Student: A tryptophan sits on a strand of our target, nexilin, not far from loops rich in aspartate and glutamate. What suits such a surface? We start from an antibody Fv.

Target: MKSLFMPILSPKTPTIPVSLKQSLDSIYSRSGAPWFKKSLKNTSVVDGEPVRFTVKITGEPKPQVTWWFEGEMLQDSEDYQYIERGETYCLYLPETFPEDEGEYMCKAVNNRGTSASTCILTIESKS

Starting design: VH: EVQLVESGGGLVQPGKSLKLSCEASGFTFSKHDMHWVRQAPGRGLESVAYITRKSGSGKYADAVKGRFTVSRDNAKNLLFLQMNILKSEDTAMYYCARPGQPGIYWGQGTMVTVSS VL: DIQMTQSPSSLPASLGDRVTINCQASQDIGFLLNWYQQKPGKAPKLLIYYASNLADGVPSRFSGSGSGRDSSFTISSLESEDIGSYYCQQSKFASLTFGPGTKLEIK

Structure prediction before any mutation:
């Protein structure tokens, strides 16, 4: 995840070495602050097809999760379905439109900290 | 800069209709849900209606259901509120609003006065 | 739909007082609550977002706390420019639901 909320160390590259990632995971797990075990990834779908964004987030106490599109928090509506199972959180769009193309963010918050993950959704034209 | 400009308010008699407009600029209008919020003189803020970024799906406060219709024209960057069967309790400043991060982007408002 | 309440509805206070405004939601909203200040004739100004975060440019005398269904907003030492109305607003559900407001006045 490129837009991972900066840990105490400020990583400047898109890729974190496995040993550093393991150390960061240990720090976040012990602090209780929210941490993305599985981050969002860029996705491309054909106009009209559904899309599902999936993350895994840990934290203690269990984080509150919000989803964002183009800087605006997504709220309950018929256009979105929110799925939570254990540490897995999904944003599901049953039907996509060209207007759905853009930047999506998942934000996790508890009283120990905040973390976020972002991705780009691209909508392909039908042939 | 995000800008929202309301128009169409005025003085009307009970039972009559008005249509409010909001012109949006400074953002990709079609990618955002839009809201109408009102404030009666000396009273608090009340959400009236909102419409998703894909037109055709509006939600309304109980006080206005069946009388008000929210709609949008994404090609023209316009949000509308059709207000039918106006009552004196509909007297308020009406704001066009877009939720932001953080906060809410507000227009300047347009005043609707319903009086005989 | 979600209902929001606030207490008190009117709050006379003296300069320098510590003032507290409470907000209750009809459903669990977690930390997803904002506080706004409104001056007469002006649009509401965001003060606190996500229960406890100060918006940019907001003085540190303002603070917020709470989670679940109950939240509070505090001014540690009231100043004359703090006169106005204060609203809580939930941000968990799509509607822009506000509390009924608290009118803060100088005695």

Tutor: Bear in mind that every structure and every substitution's effect here comes from a computer prediction, not a measurement. H: and L: mark the antibody's heavy and light chains, each numbered sequentially, and unprefixed residues are nexilin's. Each step is compared with the working design, the best so far.

Student: What does H:P99M do in CDR-H3?

Tutor: The starting design has no reliable placement on nexilin, so the proline's contacts are unknown. Computed binding hardly moves. Methionine lies against Glu72, but we keep proline.

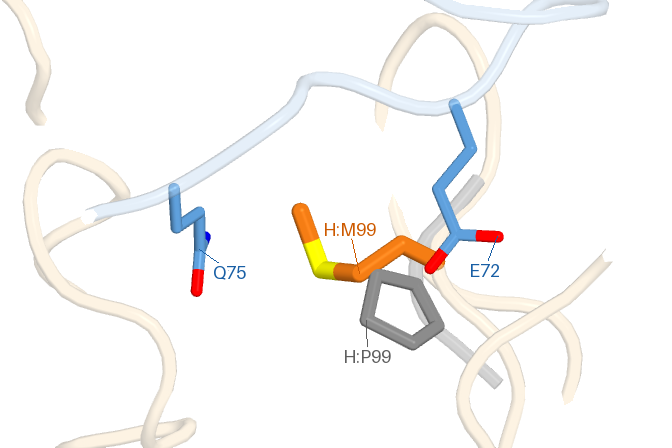
H:P99M near Glu72 and Gln75, with the old side chain gray, the new one orange and target residues blue. These views use one predicted model apiece and draw its polar contacts as dashes; the text goes by what most predictions agree on, which may be fewer bonds.

Student: And L:L32H in CDR-L1?

Tutor: Leucine's partners are likewise unknown. The variant is predicted to bind worse, and with its placement still uncertain, no contact explains why.

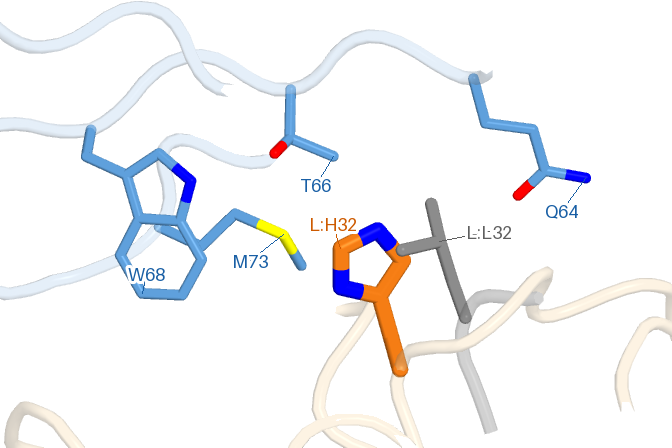
L:L32H with Thr66, Trp68 and Met73.

Student: H:K31L removes a charge from CDR-H1.

Tutor: From a lysine with no assignable partner, yes. It comes out behind in the prediction and remains unplaced, so lysine stays.

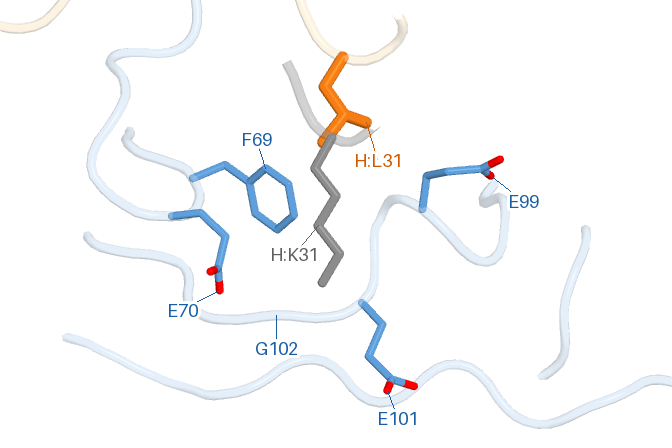
H:K31L with Phe69 and Glu99.

Student: How about H:G100N in CDR-H3?

Tutor: Glycine has no dependable contacts. Predicted binding is about the same, and no clear pose emerges, so we leave it.

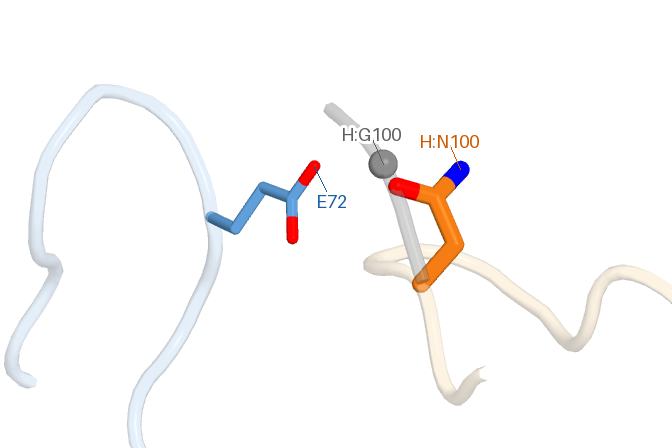
H:G100N with Glu72.

Student: L:G30L replaces another glycine, in CDR-L1.

Tutor: Again one without known partners. This underperforms in silico. Leucine might restrict the loop, but without a trustworthy pose that is a guess.

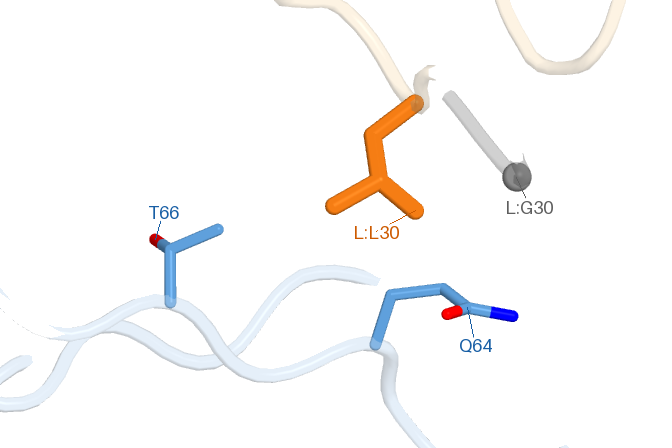
L:G30L with Gln64 and Thr66.

Student: What about H:K54W in CDR-H2?

Tutor: The lysine cannot yet be placed. Computed binding goes down, and the complex stays unresolved. Losing a positive charge may be costly against an acidic surface.

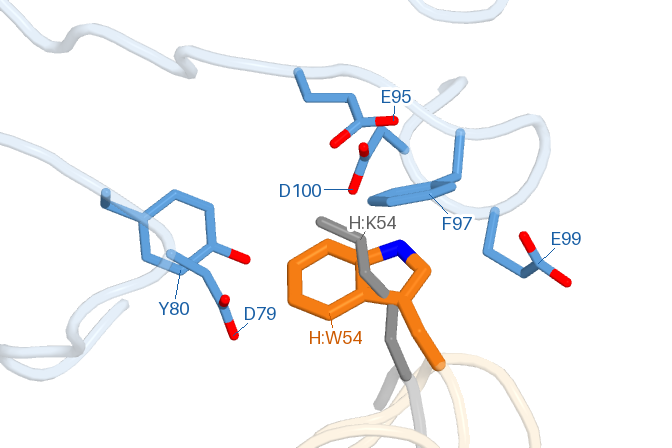
H:K54W with Glu95, Phe97 and Asp100.

Student: And H:D33P in CDR-H1?

Tutor: Aspartate has no established contact. The variant is predicted to bind far better and becomes the working design. A credible pose appears, with proline just grazing Asp79. So light a touch hardly explains the gain; more likely, removing a negative charge near Asp79 relieves repulsion, or proline steadies the loop.

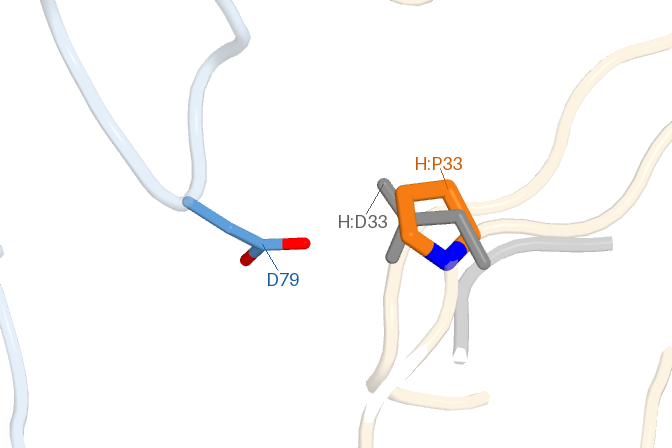
H:D33P with Asp79.

Student: What happens with L:F93Y in CDR-L3?

Tutor: Phenylalanine rests against Asp76. The prediction is essentially level. Tyrosine makes the same contact, its hydroxyl apparently adding little, and phenylalanine stays.

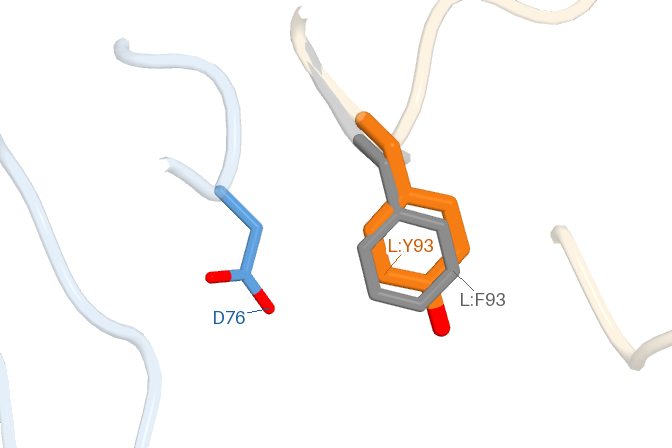
L:F93Y with Asp76.

Student: L:L32R adds a positive charge.

Tutor: It replaces a leucine nestled against Thr66 and Met73. This is computed to be strongly unfavorable, and the pose is no longer reliable. Histidine also fared worse here, so this patch probably prefers a nonpolar side chain.

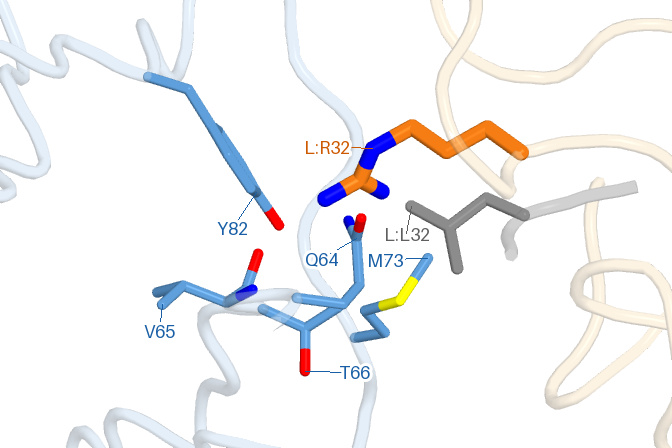
L:L32R with Thr66 and Met73.

Student: H:Q101N shortens a CDR-H3 side chain.

Tutor: Glutamine lies against Glu72 and Met73 and hydrogen-bonds to the Met73 backbone. Asparagine comes out ahead in the prediction and is carried forward. It retains only the Glu72 contact, so the contacts don't explain the gain.

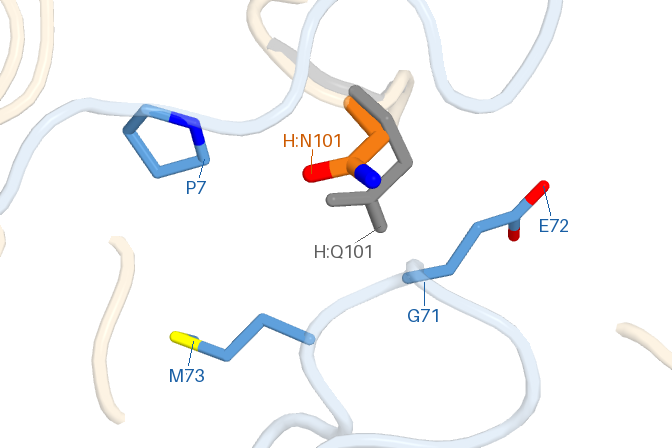
H:Q101N with Gly71, Glu72 and Met73.

Student: And L:K92Q in CDR-L3?

Tutor: The lysine's backbone hydrogen-bonds to the backbone of Asp76. Computed binding goes down sharply, and the placement becomes uncertain. Glutamine could make that same bond, so the loss may reflect overall charge or loop shape.

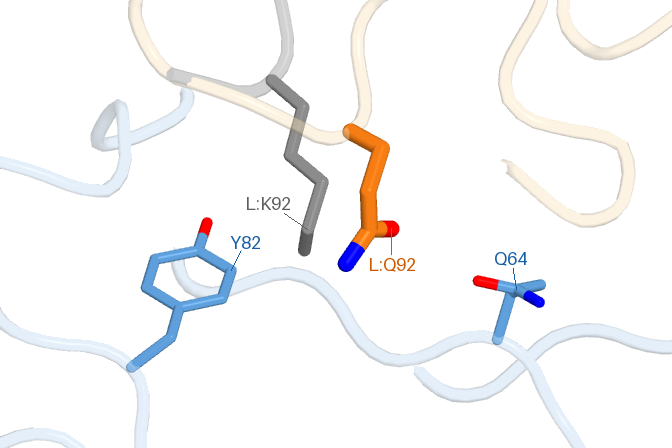
L:K92Q with Gln64 and Tyr82.

Student: Then L:F93I?

Tutor: That removes the ring lying on Asp76. It is predicted to bind worse. Isoleucine still touches Asp76, but the flat face of phenylalanine or tyrosine may fit better than a branched side chain.

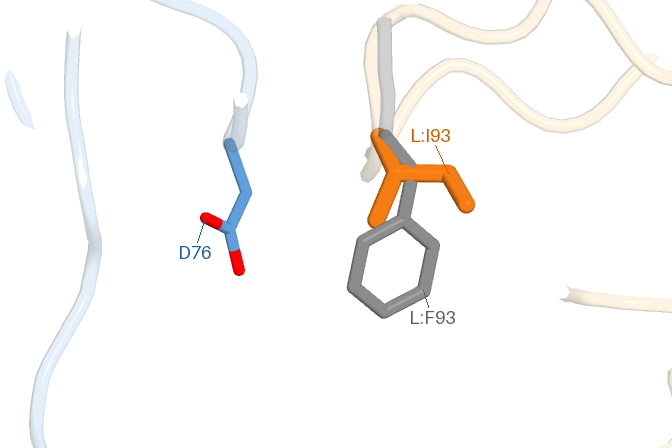
L:F93I with Asp76.

Student: What about H:P33D, H:N101Q and L:F93E together?

Tutor: The outgoing residues touch Asp79 (lightly), Glu72 and Asp76, respectively. The combination underperforms badly in silico, leaving no dependable pose. It undoes both accepted substitutions and puts a negative charge where Asp76 lay. Repulsion is plausible, but we cannot apportion the loss.

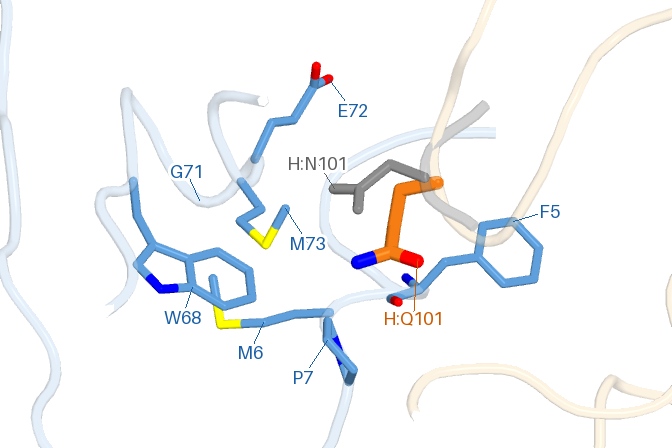
H:N101Q, one of the three substitutions, with Gly71, Glu72 and Met73.

Student: How does H:K31I fare?

Tutor: In the working design, this lysine lies against Glu99. The substitution is computed to be favorable, and we keep it. Isoleucine also meets Glu99, and its backbone hydrogen-bonds to Tyr80. Since leucine fared worse, hydrophobicity alone seems insufficient. Branching near the backbone may help, though leucine was tried before the pose settled.

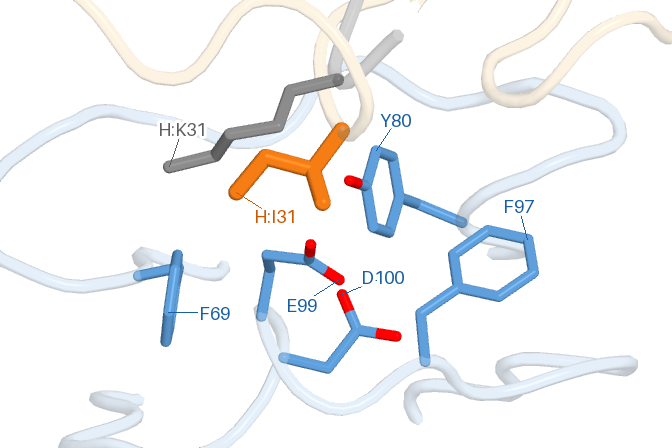
H:K31I with Phe69, Tyr80 and Glu99.

Student: And its neighbor, H:S30I?

Tutor: Serine only brushes Glu99. Computed binding goes up, so this joins the working design. Isoleucine makes fuller contact with Glu99, probably covering the nonpolar stem of that side chain.

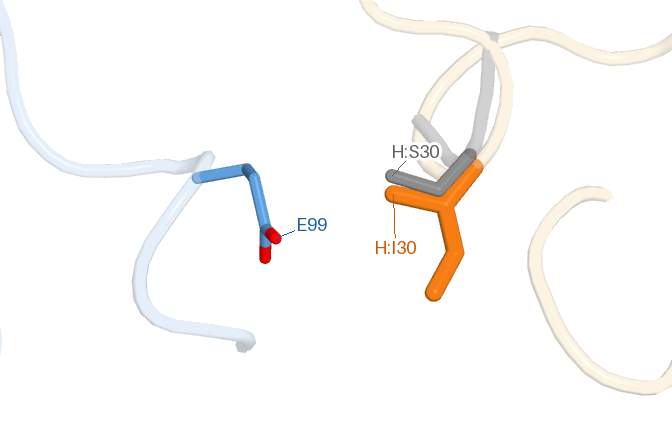
H:S30I with Glu99.

Student: What does L:F31Y do in CDR-L1?

Tutor: Phenylalanine sits against Gln64 and Val109, and its backbone hydrogen-bonds to Gln64. The two designs are about even in the prediction. Tyrosine reproduces those contacts with no evident benefit, so phenylalanine remains.

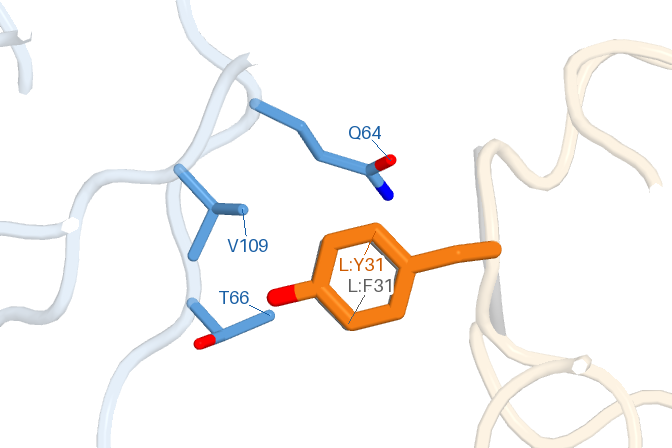
L:F31Y with Gln64 and Val109.

Student: And H:P102E, L:F93Y and L:S95P together?

Tutor: H:Pro102 and L:Ser95 have no persistent target contact, while L:Phe93 rests on Asp76 and hydrogen-bonds through its backbone to Gln75. The trio outperforms the working design in silico and is kept. Tyrosine preserves both contacts, and the other two positions still have no steady partner. Elsewhere, H:Asn101 trades its Glu72 contact for a hydrogen bond to the Met73 backbone, and H:Pro99 leaves Gln75. The loops may have shifted, but no single substitution can take the credit; L:F93Y alone was neutral earlier.

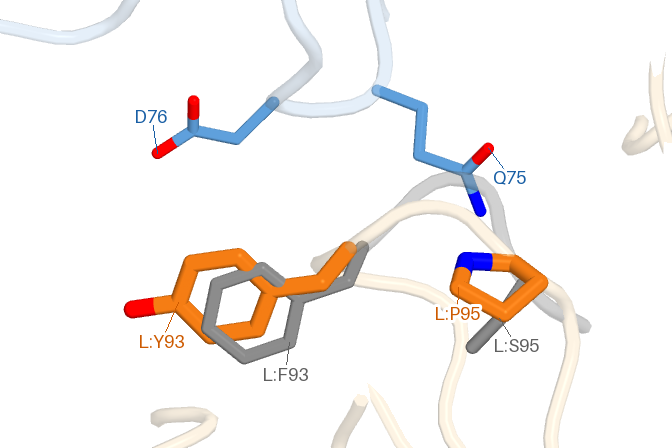
L:F93Y and L:S95P with Gln75 and Asp76.

Student: Which design is best overall?

Tutor: That last one, carrying H:S30I, H:K31I, H:D33P, H:Q101N, H:P102E, L:F93Y and L:S95P. It is predicted to bind far better than the start, with a confidently modelled interface.

Final design: VH: EVQLVESGGGLVQPGKSLKLSCEASGFTFIIHPMHWVRQAPGRGLESVAYITRKSGSGKYADAVKGRFTVSRDNAKNLLFLQMNILKSEDTAMYYCARPGNEGIYWGQGTMVTVSS VL: DIQMTQSPSSLPASLGDRVTINCQASQDIGFLLNWYQQKPGKAPKLLIYYASNLADGVPSRFSGSGSGRDSSFTISSLESEDIGSYYCQQSKYAPLTFGPGTKLEIK

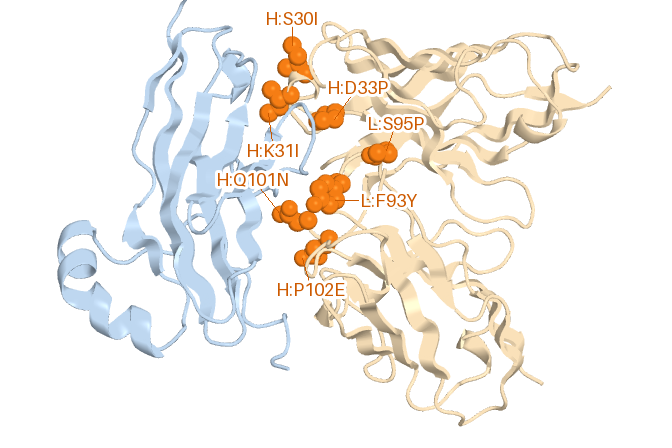
The whole final complex, with nexilin pale blue, the antibody pale orange and side chains that differ from the start as orange spheres.

Student: So what does this target want from a binder?

Tutor: The predictions favor positive charges facing its acidic residues: H:Arg53 pairs with Asp100, H:Lys54 with Glu95, and H:Arg98 with Glu72. H:Arg53 also reaches Asp79, Tyr80 and Phe97, while H:Tyr50 hydrogen-bonds to Glu78. Of these antibody positions, only H:Lys54 was varied.

They also favor nonpolar contact from H:Ile30 and H:Ile31 at Glu99, uncharged H:Pro33 beside Asp79, and the short amide of H:Asn101 bonding to the Gly71 and Met73 backbones. On the light chain, L:Leu32 covers Thr66 and Met73, L:Tyr50 meets Trp68, and either phenylalanine or tyrosine serves at L:31 and L:93. The backbone from L:Ser91 to L:Ala94 hydrogen-bonds to Gln75 and Asp76.

The predictions argue against aspartate at H:33, histidine or arginine at L:32, losing the ring at L:93, and replacing H:Lys54 with tryptophan or L:Lys92 with glutamine.